# Fitting a nanobody to the helices of a pepper golgin

Let's begin with the surface our binder covers: a helical face of the RAB6-interacting golgin from Capsicum, where a hydrophobic patch lies among charged side chains, many of them acidic. The binder is a nanobody that meets it with its framework and all three binding loops, CDR1, CDR2 and CDR3.

Here is the target: MDGLGEQNTALQMKPRSMVEEEVPAGEVAAQAQREIERLLQDNQKERAVLADRYKKKIDFLEEEIERLTDRGASDRLIEKKEREIFALIADYNRRVAPLLKR

And here is the starting nanobody: EVQLVESGGGVVQPGGSLRLSCAASGFTLSSYSMYWYRQAAGIERELIASILRSGTGYYVKSVKGRFTISRDNSENTMYLQMNSLRAEDTGLYYCAKYPADPRPDPSSSGLGFGYWGQGTLVTVSS

A model of the two together, with the target as the first chain:
């Protein structure tokens, strides 16, 4: 897999002069900025698909909790659903983290 | 109307501690799961901890063992005790009500916002 995301986002690279003898720096910078924006947009679409999948699962569990609460179900049963929601959100965080670092 | 107000953020050295507060009004905090999220610049808000209706706390791996979530039902306030702070803990910290519902990616079109406060800033730097 190429390292596009790492090199595009690795701002802790050694402080170096950006003065390199070649094509106009303004054009190179503008092209790089447009490519970064394109990559961010692609990341947003991928994140949105992932988020929608997790949202549907979380919404279902929320509806289950509401029904259980209305019926006076035990705290233990409701807590099980609450734990499942936490796990889904934590799993989403873990899955989206690589996309944010590209 | 539901309102959440975060406070307690500040500047701290690595290894230091901070205690955040989330004062809730318009609902009974202990009737819901409550959550702490954080957001570094340019990144989606990420879940870090929750406190369930029972009072049991859950944590993501990056903060487990360092952070403790708690609440005081008489003050209708939730807390996050943050110990052994690291530079990567720098960010805006938000509390959120559940089930009316924060999603882990509130800027995404696929996940909607629940009720959030304005956040409290934590800066860990030497």
């Amino acid at each position: 897999m190429d390292g596009l995301g790492e090199q595009n986002t690795a701002l802790q690279m050694k402080p170096r002069s950006m003065v390199e003898e070649e094509v106009p720096a303004g054009e190179v910078a503008a092209q790089a900025q447009r490519e970064i924006e394109r990559l961010l947009q692609d990341n947003q679409k991928e994140r949105a698909v992932l988020a929608d999948r997790y949202k549907k699962k979380i919404d279902f569990l929320e509806e289950e909790i509401e029904r259980l609460t209305d019926r006076g179900a035990s705290d233990r049963l409701i807590e099980k659903k609450e734990r499942e929601i936490f796990a889904l959100i934590a799993d989403y965080n873990r899955r989206v983290a690589p996309l944010l670092k590209r | 109307e539901v309102q959440l107000v975060e406070s307690g953020g500040g500047v701290v050295q690595p290894g230091g501690s901070l205690r955040l507060s989330c004062a809730a009004s318009g609902f009974t905090l202990s009737s819901y799961s409550m959550y702490w999220y954080r957001q570094a610049a340019g990144i989606e808000r990420e879940l870090i901890a929750s406190i369930l209706r029972s009072g049991t706390g859950y944590y993501v791996k990056s903060v487990k063992g360092r952070f403790t979530i708690s609440r005081d039902n008489s003050e209708n306030t939730m807390y996050l005790q943050m110990n052994s702070l690291r530079a990567e803990d720098t960010g805006l910290y938000y509390c959120a009500k559940y089930p009316a519902d924060p999603r882990p990616d509130p800027s995404s079109s696929g996940l909607g916002f629940g009720y959030w406060g304005q956040g409290t800033l934590v800066t860990v730097s030497s």

Numbering runs sequentially along each chain, without an antibody scheme. Each mutant is made from, and compared with, the best nanobody so far, which I call the working design. Every structure and outcome here is a computed prediction, untested by experiment.

## 1. Position 108

As far as binding the target goes, serine 108 to tyrosine is predicted to be neutral. Neither residue makes lasting contact from this CDR3 position. The nanobody shifts and its Pro99 leaves target Glu62, at no evident cost. We keep serine.

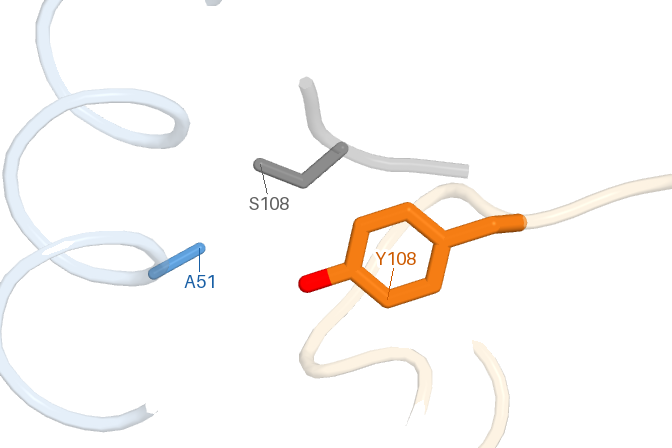
Serine 108 (gray) to tyrosine (orange), with target Ala51 (blue) and the old binder overlaid on the new pose. Dashes in these pictures mark polar contacts in a single prediction; a bond that most other predictions lack is treated as absent in the text.

## 2. Position 110

If I had to sum up glycine 110 to leucine in a word, the prediction would be neutral. In CDR3, glycine grazes target Ala51, and leucine merely grazes target Tyr92. Binder Glu44 loses its salt bridge to target Arg47, and we keep glycine.

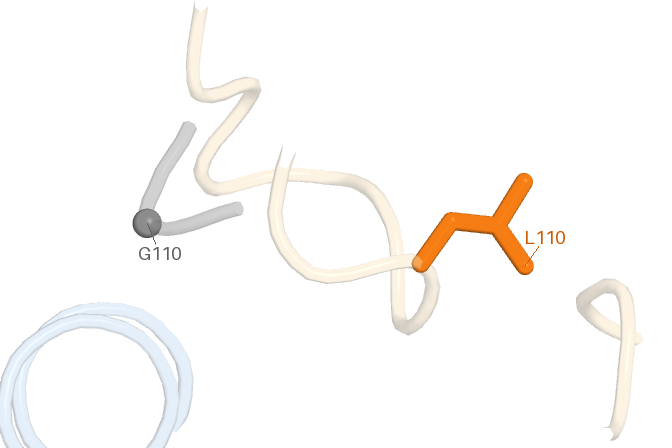
Glycine 110 to leucine, overlaid on the new pose, with no target residue close enough to show.

## 3. Positions 50, 59, 98 and 103

If serine 50 to histidine, tyrosine 59 to alanine, tyrosine 98 to phenylalanine and arginine 103 to lysine go ahead, the working design is expected to remain much the better binder. Beforehand, CDR2's Ser50 rests on target Phe86, and CDR3's Tyr98 on target Ile58, Glu62 and Ile85. The mutant cannot be placed reliably, so I can't assign blame.

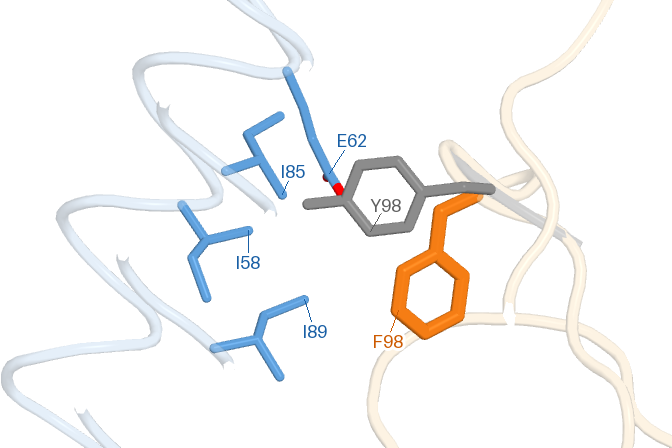
Tyrosine 98 to phenylalanine, overlaid on the earlier pose, with target Ile58, Glu62, Ile85 and Ile89.

## 4. Position 58

In terms of predicted binding, tyrosine 58 to leucine is a large improvement over the working design. Both side chains lie against target Arg83 and Phe86, but binder Ser54 now hydrogen-bonds to target Glu79, and binder Val60 reaches Phe86. Perhaps the smaller leucine lets CDR2 settle more snugly. We carry it forward.

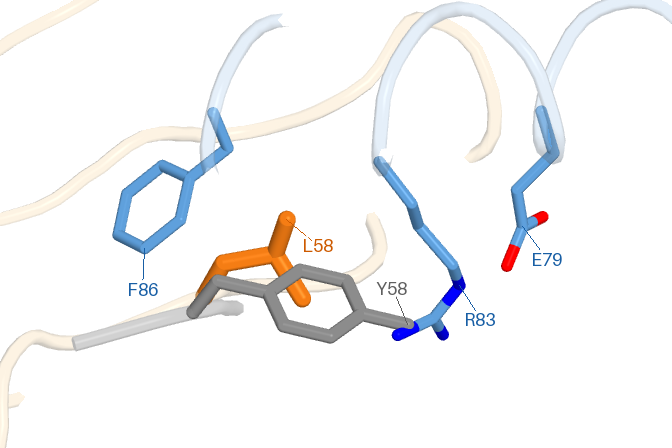
Tyrosine 58 to leucine, with target Glu79, Arg83 and Phe86.

## 5. Positions 33, 52, 111 and 113

With serine 33 to lysine, leucine 52 to glutamine, leucine 111 to valine and phenylalanine 113 to serine, the modelled interaction loses a great deal of strength. In the working design, Ser33 in CDR1 hydrogen-bonds to target Glu82, and Leu52 in CDR2 leans on target Glu79 and Glu82. The two CDR3 residues make little contact. No trustworthy pose emerges for the mutant, leaving the cause open.

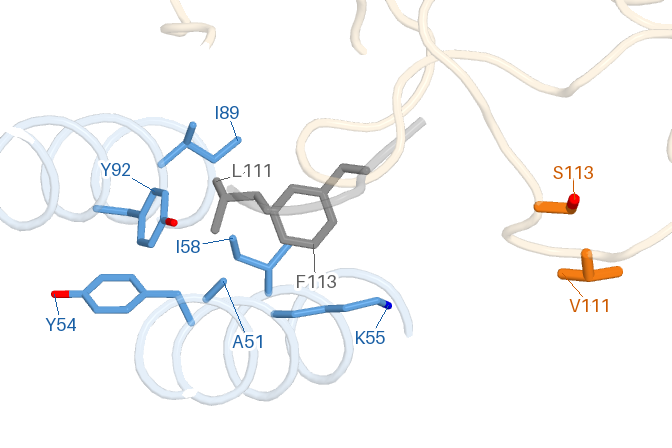
Leucine 111 to valine and phenylalanine 113 to serine, overlaid on the earlier pose, with target Ala51, Lys55 and Tyr92.

## 6. Positions 33, 52, 54 and 58

As far as binding goes, serine 33 to lysine, leucine 52 to tyrosine, serine 54 to asparagine and leucine 58 to methionine are together predicted to be highly detrimental. The original residues cover target Glu79, Glu82, Arg83 and Phe86. Disturbing all four may spoil that fit, but the mutant's pose is too uncertain to tell.

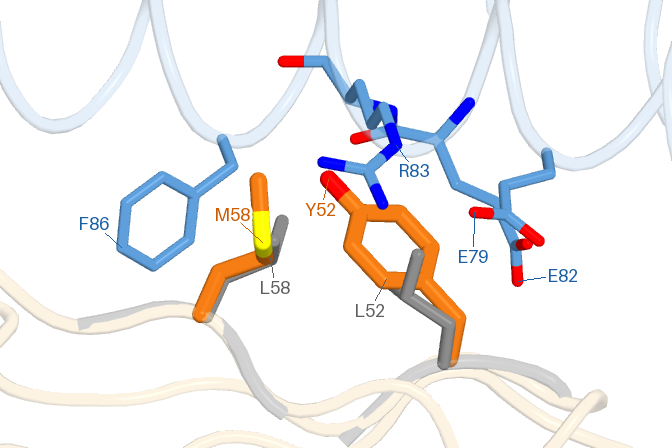
Leucine 52 to tyrosine and leucine 58 to methionine, overlaid on the earlier pose, with target Glu79, Glu82, Arg83 and Phe86.

## 7. Positions 99, 100, 101 and 111

If I had to sum up proline 99 to serine, alanine 100 to arginine, aspartate 101 to glycine and leucine 111 to arginine, the predicted verdict would be better. Where Pro99 touched target Glu62, Ser99 and Gly101 now make backbone hydrogen bonds to target Lys55, and Gly101 also to target Asp59. Arg100 forms new salt bridges with target Glu63 and Glu66, while Arg111 holds nothing steadily.

The pose shifts, and binder Tyr98 gains a hydrogen bond to the target's Lys55 backbone. A more positive CDR3 plausibly suits this acidic stretch, though no single replacement can take the credit. We adopt all four.

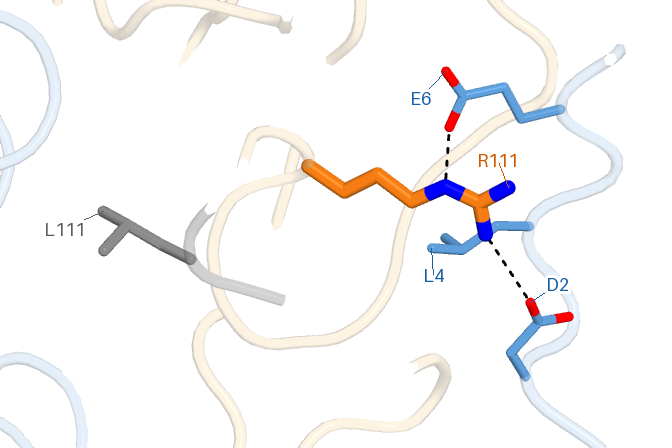
Leucine 111 to arginine, overlaid on the new pose, with target Asp2, Leu4 and Glu6.

## 8. Position 109

If serine 109 to proline goes ahead, the working design is expected to be outperformed. Serine only brushes target Arg47 and Ala48, whereas proline sits against both, and its ring may steady CDR3. Binder Ile43 also reaches target Leu100, although binder Arg53 loses a salt bridge to target Glu62. Proline joins the working design.

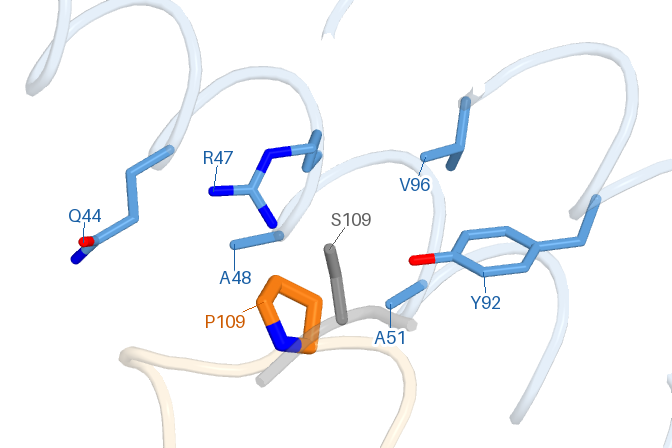
Serine 109 to proline, with target Arg47, Ala48 and their neighbours.

## 9. Position 98

In terms of predicted binding, tyrosine 98 to arginine is a large step backward. Tyrosine hydrogen-bonds to target Lys55 and Asp59 and nestles against Ile58, Asp59 and Glu62. Arginine keeps only the Glu62 contact, and the nanobody shifts. Positive charge apparently cannot substitute for that fit, even beside acidic residues.

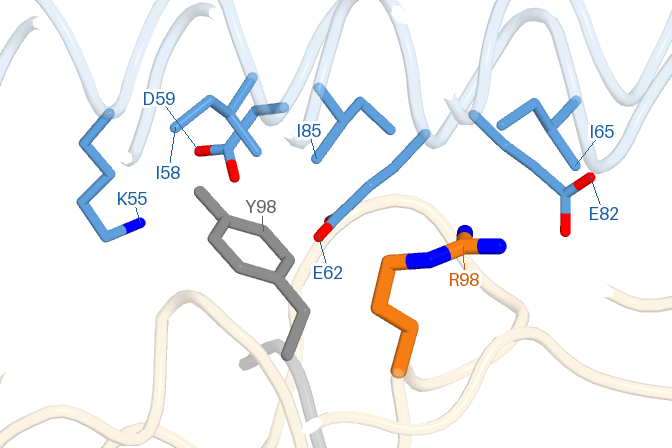
Tyrosine 98 to arginine, with target Lys55, Ile58, Asp59 and Glu62.

## 10. Position 113

The modelled interaction made by the phenylalanine 113 to glycine mutant loses strength against the working design. This CDR3 ring now lies against target Ala51, Lys55 and Tyr92, and removing that packing probably explains the loss. The pose also moves, breaking binder Arg103's salt bridge to target Asp52.

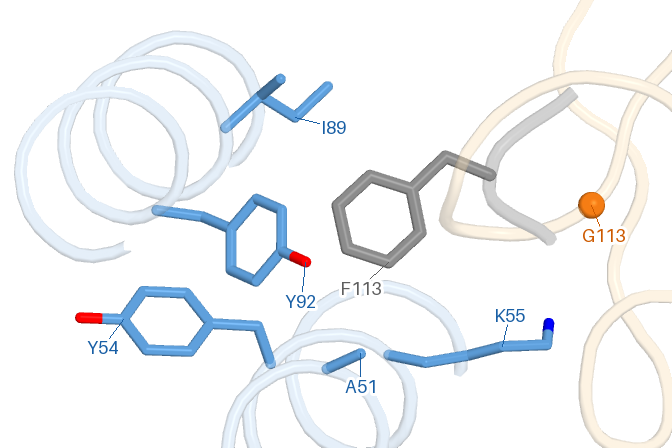
Phenylalanine 113 to glycine, with target Ala51, Lys55 and Tyr92.

## 11. Position 98

As far as binding goes, tyrosine 98 to phenylalanine is predicted to be strongly detrimental. The ring still meets target Ile58 and Glu62, but the hydrogen bonds to target Lys55 and Asp59 vanish. Since only a hydroxyl is removed, I infer that its bonding helps anchor CDR3.

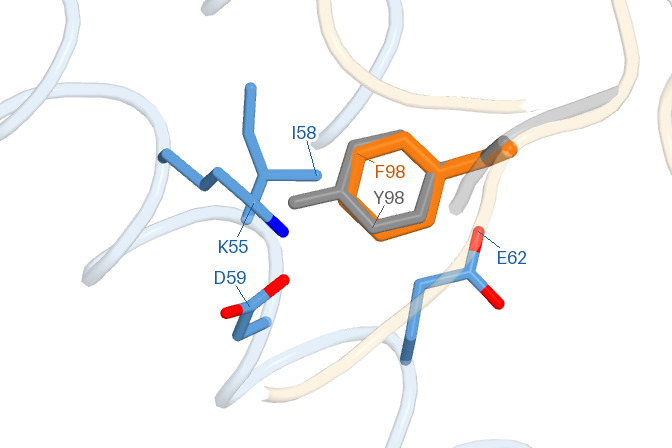
Tyrosine 98 to phenylalanine, overlaid on the new pose, with target Lys55, Ile58, Asp59 and Glu62.

## 12. Positions 53, 98, 103 and 109

If I had to sum up arginine 53 to lysine, tyrosine 98 to lysine, arginine 103 to histidine and proline 109 to tryptophan, the prediction would be much worse. Lys53 trades target Glu82 for Asp75, and Lys98 pairs with target Glu62 but lacks tyrosine's hydrogen bonds. His103 and Trp109 scarcely reach the surface. In the shifted pose, binder Tyr35 and Tyr37 leave target Ile89, and the new salt bridges seem poor compensation.

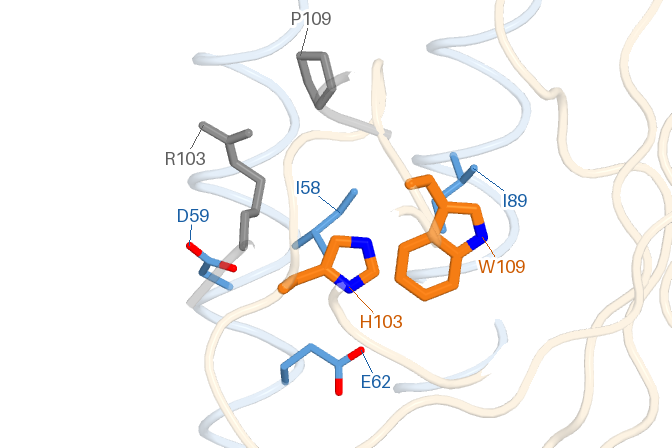
Proline 109 to tryptophan and arginine 103 to histidine, overlaid on the new pose, with target Ile58, Asp59, Glu62 and Ile89.

## 13. Positions 52, 54, 102 and 110

If leucine 52 to histidine, serine 54 to histidine, proline 102 to tyrosine and glycine 110 to histidine go ahead, the working design is predicted to bind far better than the mutant. His54 gains target Asp75 and His110 settles on target Tyr92, but His52 loses target Glu79. Binder Ser33 and Glu44 also lose their bonds to target Glu82 and Arg47, respectively. Those losses may outweigh the gains.

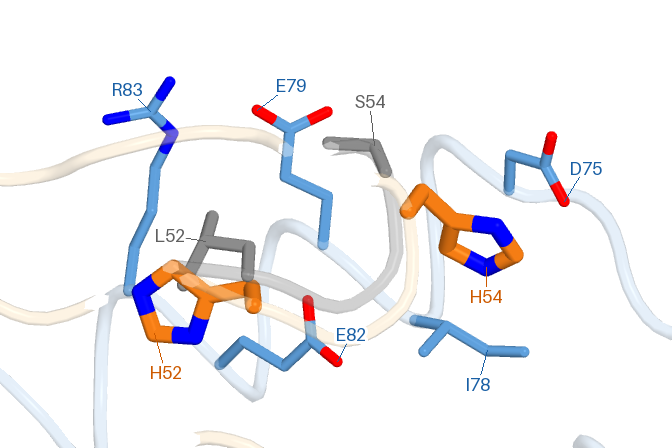
Leucine 52 and serine 54 to histidine, with target Asp75, Glu79 and Glu82.

## 14. Position 109

In terms of computed binding, proline 109 to leucine is a step backward. Leucine gives up target Arg47 and Ala48 and only skims Ala51 and Tyr92. This suggests that proline's shape matters more than hydrophobicity alone.

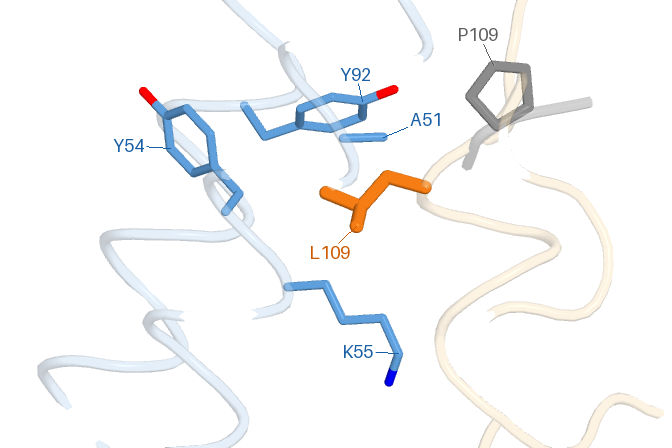
Proline 109 to leucine, overlaid on the new pose, with target Ala51, Tyr54, Lys55 and Tyr92.

## 15. Positions 33, 58, 103 and 113

With serine 33 to phenylalanine, leucine 58 to isoleucine, arginine 103 to asparagine and phenylalanine 113 to lysine, the modelled interaction weakens sharply. Binder Ile58 keeps leucine's partners, but Phe33 loses the hydrogen bond to target Glu82, Asn103 loses the salt bridge to target Asp52, and Lys113 disengages. The pose shifts too, and I can't separate these effects.

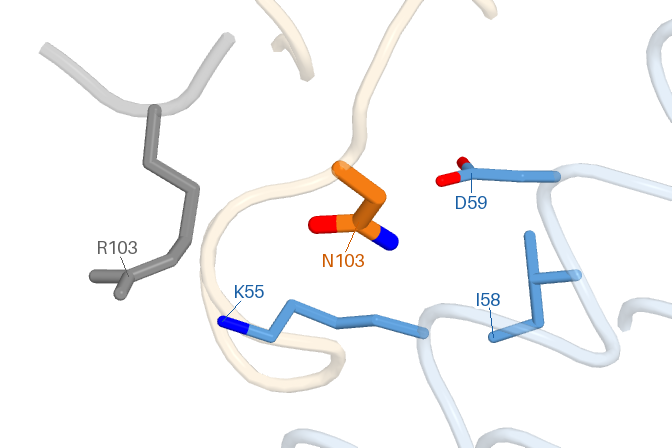
Arginine 103 to asparagine, overlaid on the new pose, with target Lys55, Ile58 and Asp59.

## 16. Position 52

As far as binding goes, leucine 52 to tyrosine is predicted to be detrimental. Tyrosine keeps target Glu79 and Glu82 and adds Arg83, but binder Leu58 loses that same arginine. The larger ring may be crowding its neighbour.

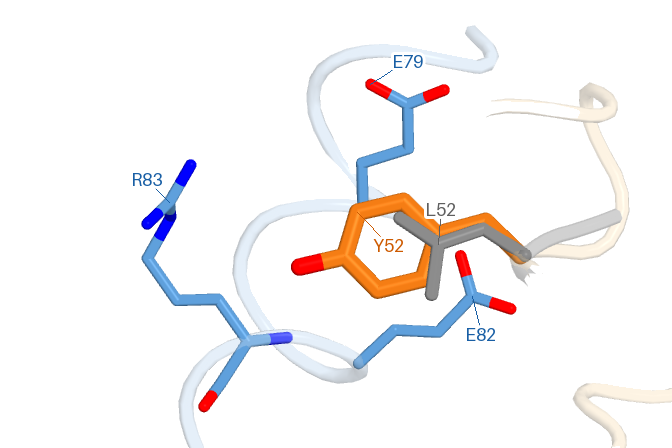
Leucine 52 to tyrosine, overlaid on the new pose, with target Glu79, Glu82 and Arg83.

## 17. Position 101

If I had to sum up glycine 101 to histidine in a word, the prediction would be neutral. Glycine's backbone bonds to target Lys55 and Asp59 disappear, as does binder Tyr98's bond to Lys55. Binder Arg100 and Pro102 engage that lysine instead, perhaps compensating. We keep glycine.

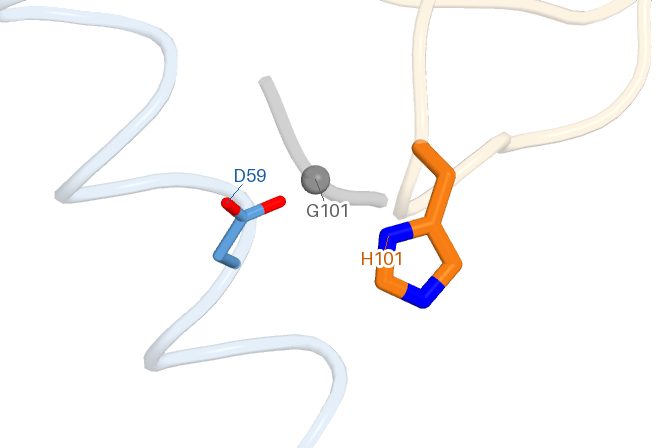
Glycine 101 to histidine, with target Asp59.

## 18. Position 52

In terms of predicted binding, leucine 52 to glycine is a step backward. Leucine's packing against target Glu79 and Glu82 dwindles to a faint touch on Glu82, and binder Arg53 stops packing there too. Even glutamates have nonpolar stems, which leucine probably covers usefully.

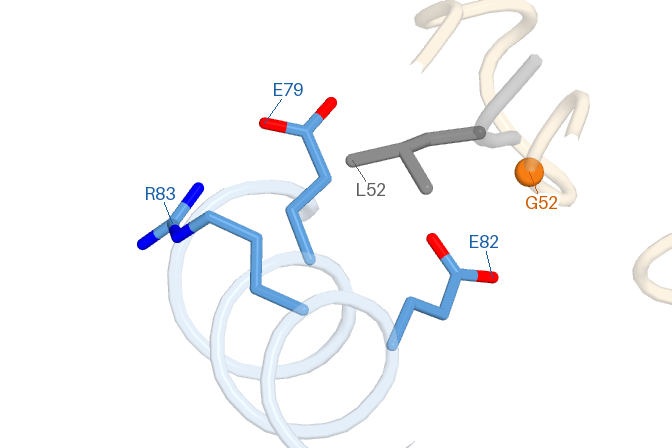
Leucine 52 to glycine, with target Glu79, Glu82 and Arg83.

## 19. Position 50

The modelled interaction made by the serine 50 to tyrosine mutant loses strength against the working design. Tyrosine retains target Phe86, adds packing on target Glu82 and hydrogen-bonds to that residue's backbone. The contacts don't explain this loss.

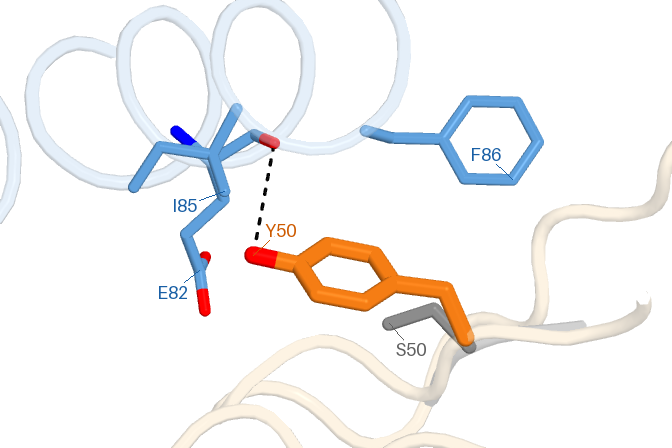
Serine 50 to tyrosine, with target Glu82, Ile85 and Phe86.

## What this target asks of a binder

The best design overall is mutant 8, carrying Leu58, Ser99, Arg100, Gly101, Pro109 and Arg111. It is predicted to bind far better than the starting nanobody, with a confidently modelled interface.

Here is its sequence: EVQLVESGGGVVQPGGSLRLSCAASGFTLSSYSMYWYRQAAGIERELIASILRSGTGLYVKSVKGRFTISRDNSENTMYLQMNSLRAEDTGLYYCAKYSRGPRPDPSSPGRGFGYWGQGTLVTVSS

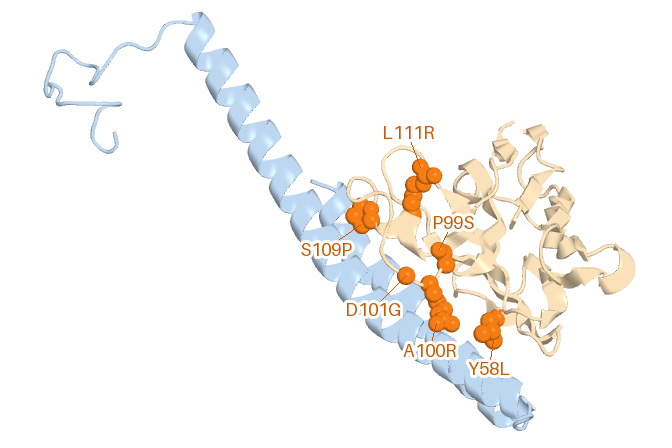
The final complex, with the target pale blue, the binder pale orange and the side chains changed from the start as orange spheres.

The predictions favor a binder that covers the target's hydrophobic Phe86 and Ile89, here with Tyr35, Tyr37, Leu47, Leu58 and Val60. Polar contacts flank that patch: binder Ser33 and Arg53 hold target Glu82, and binder Glu44 holds target Arg47 and Tyr92. In CDR2, the preference is for medium-sized leucines at 52 and 58, and for serine over tyrosine at 50.

In CDR3, the predictions favor tyrosine at 98, hydroxyl included, proline at 109, and phenylalanine's packing at 113. They also favor the combination of replacements that brings Arg100 to target Glu63 and Glu66 and the loop's backbone to target Lys55, although its parts are never added separately.

They argue against stripping the hydroxyl from binder Tyr98 or trading its ring for a charge, against emptying positions 52 or 113, and against putting bulky tyrosines at 50 or 52. On this surface, an extra contact does not by itself mean better predicted binding.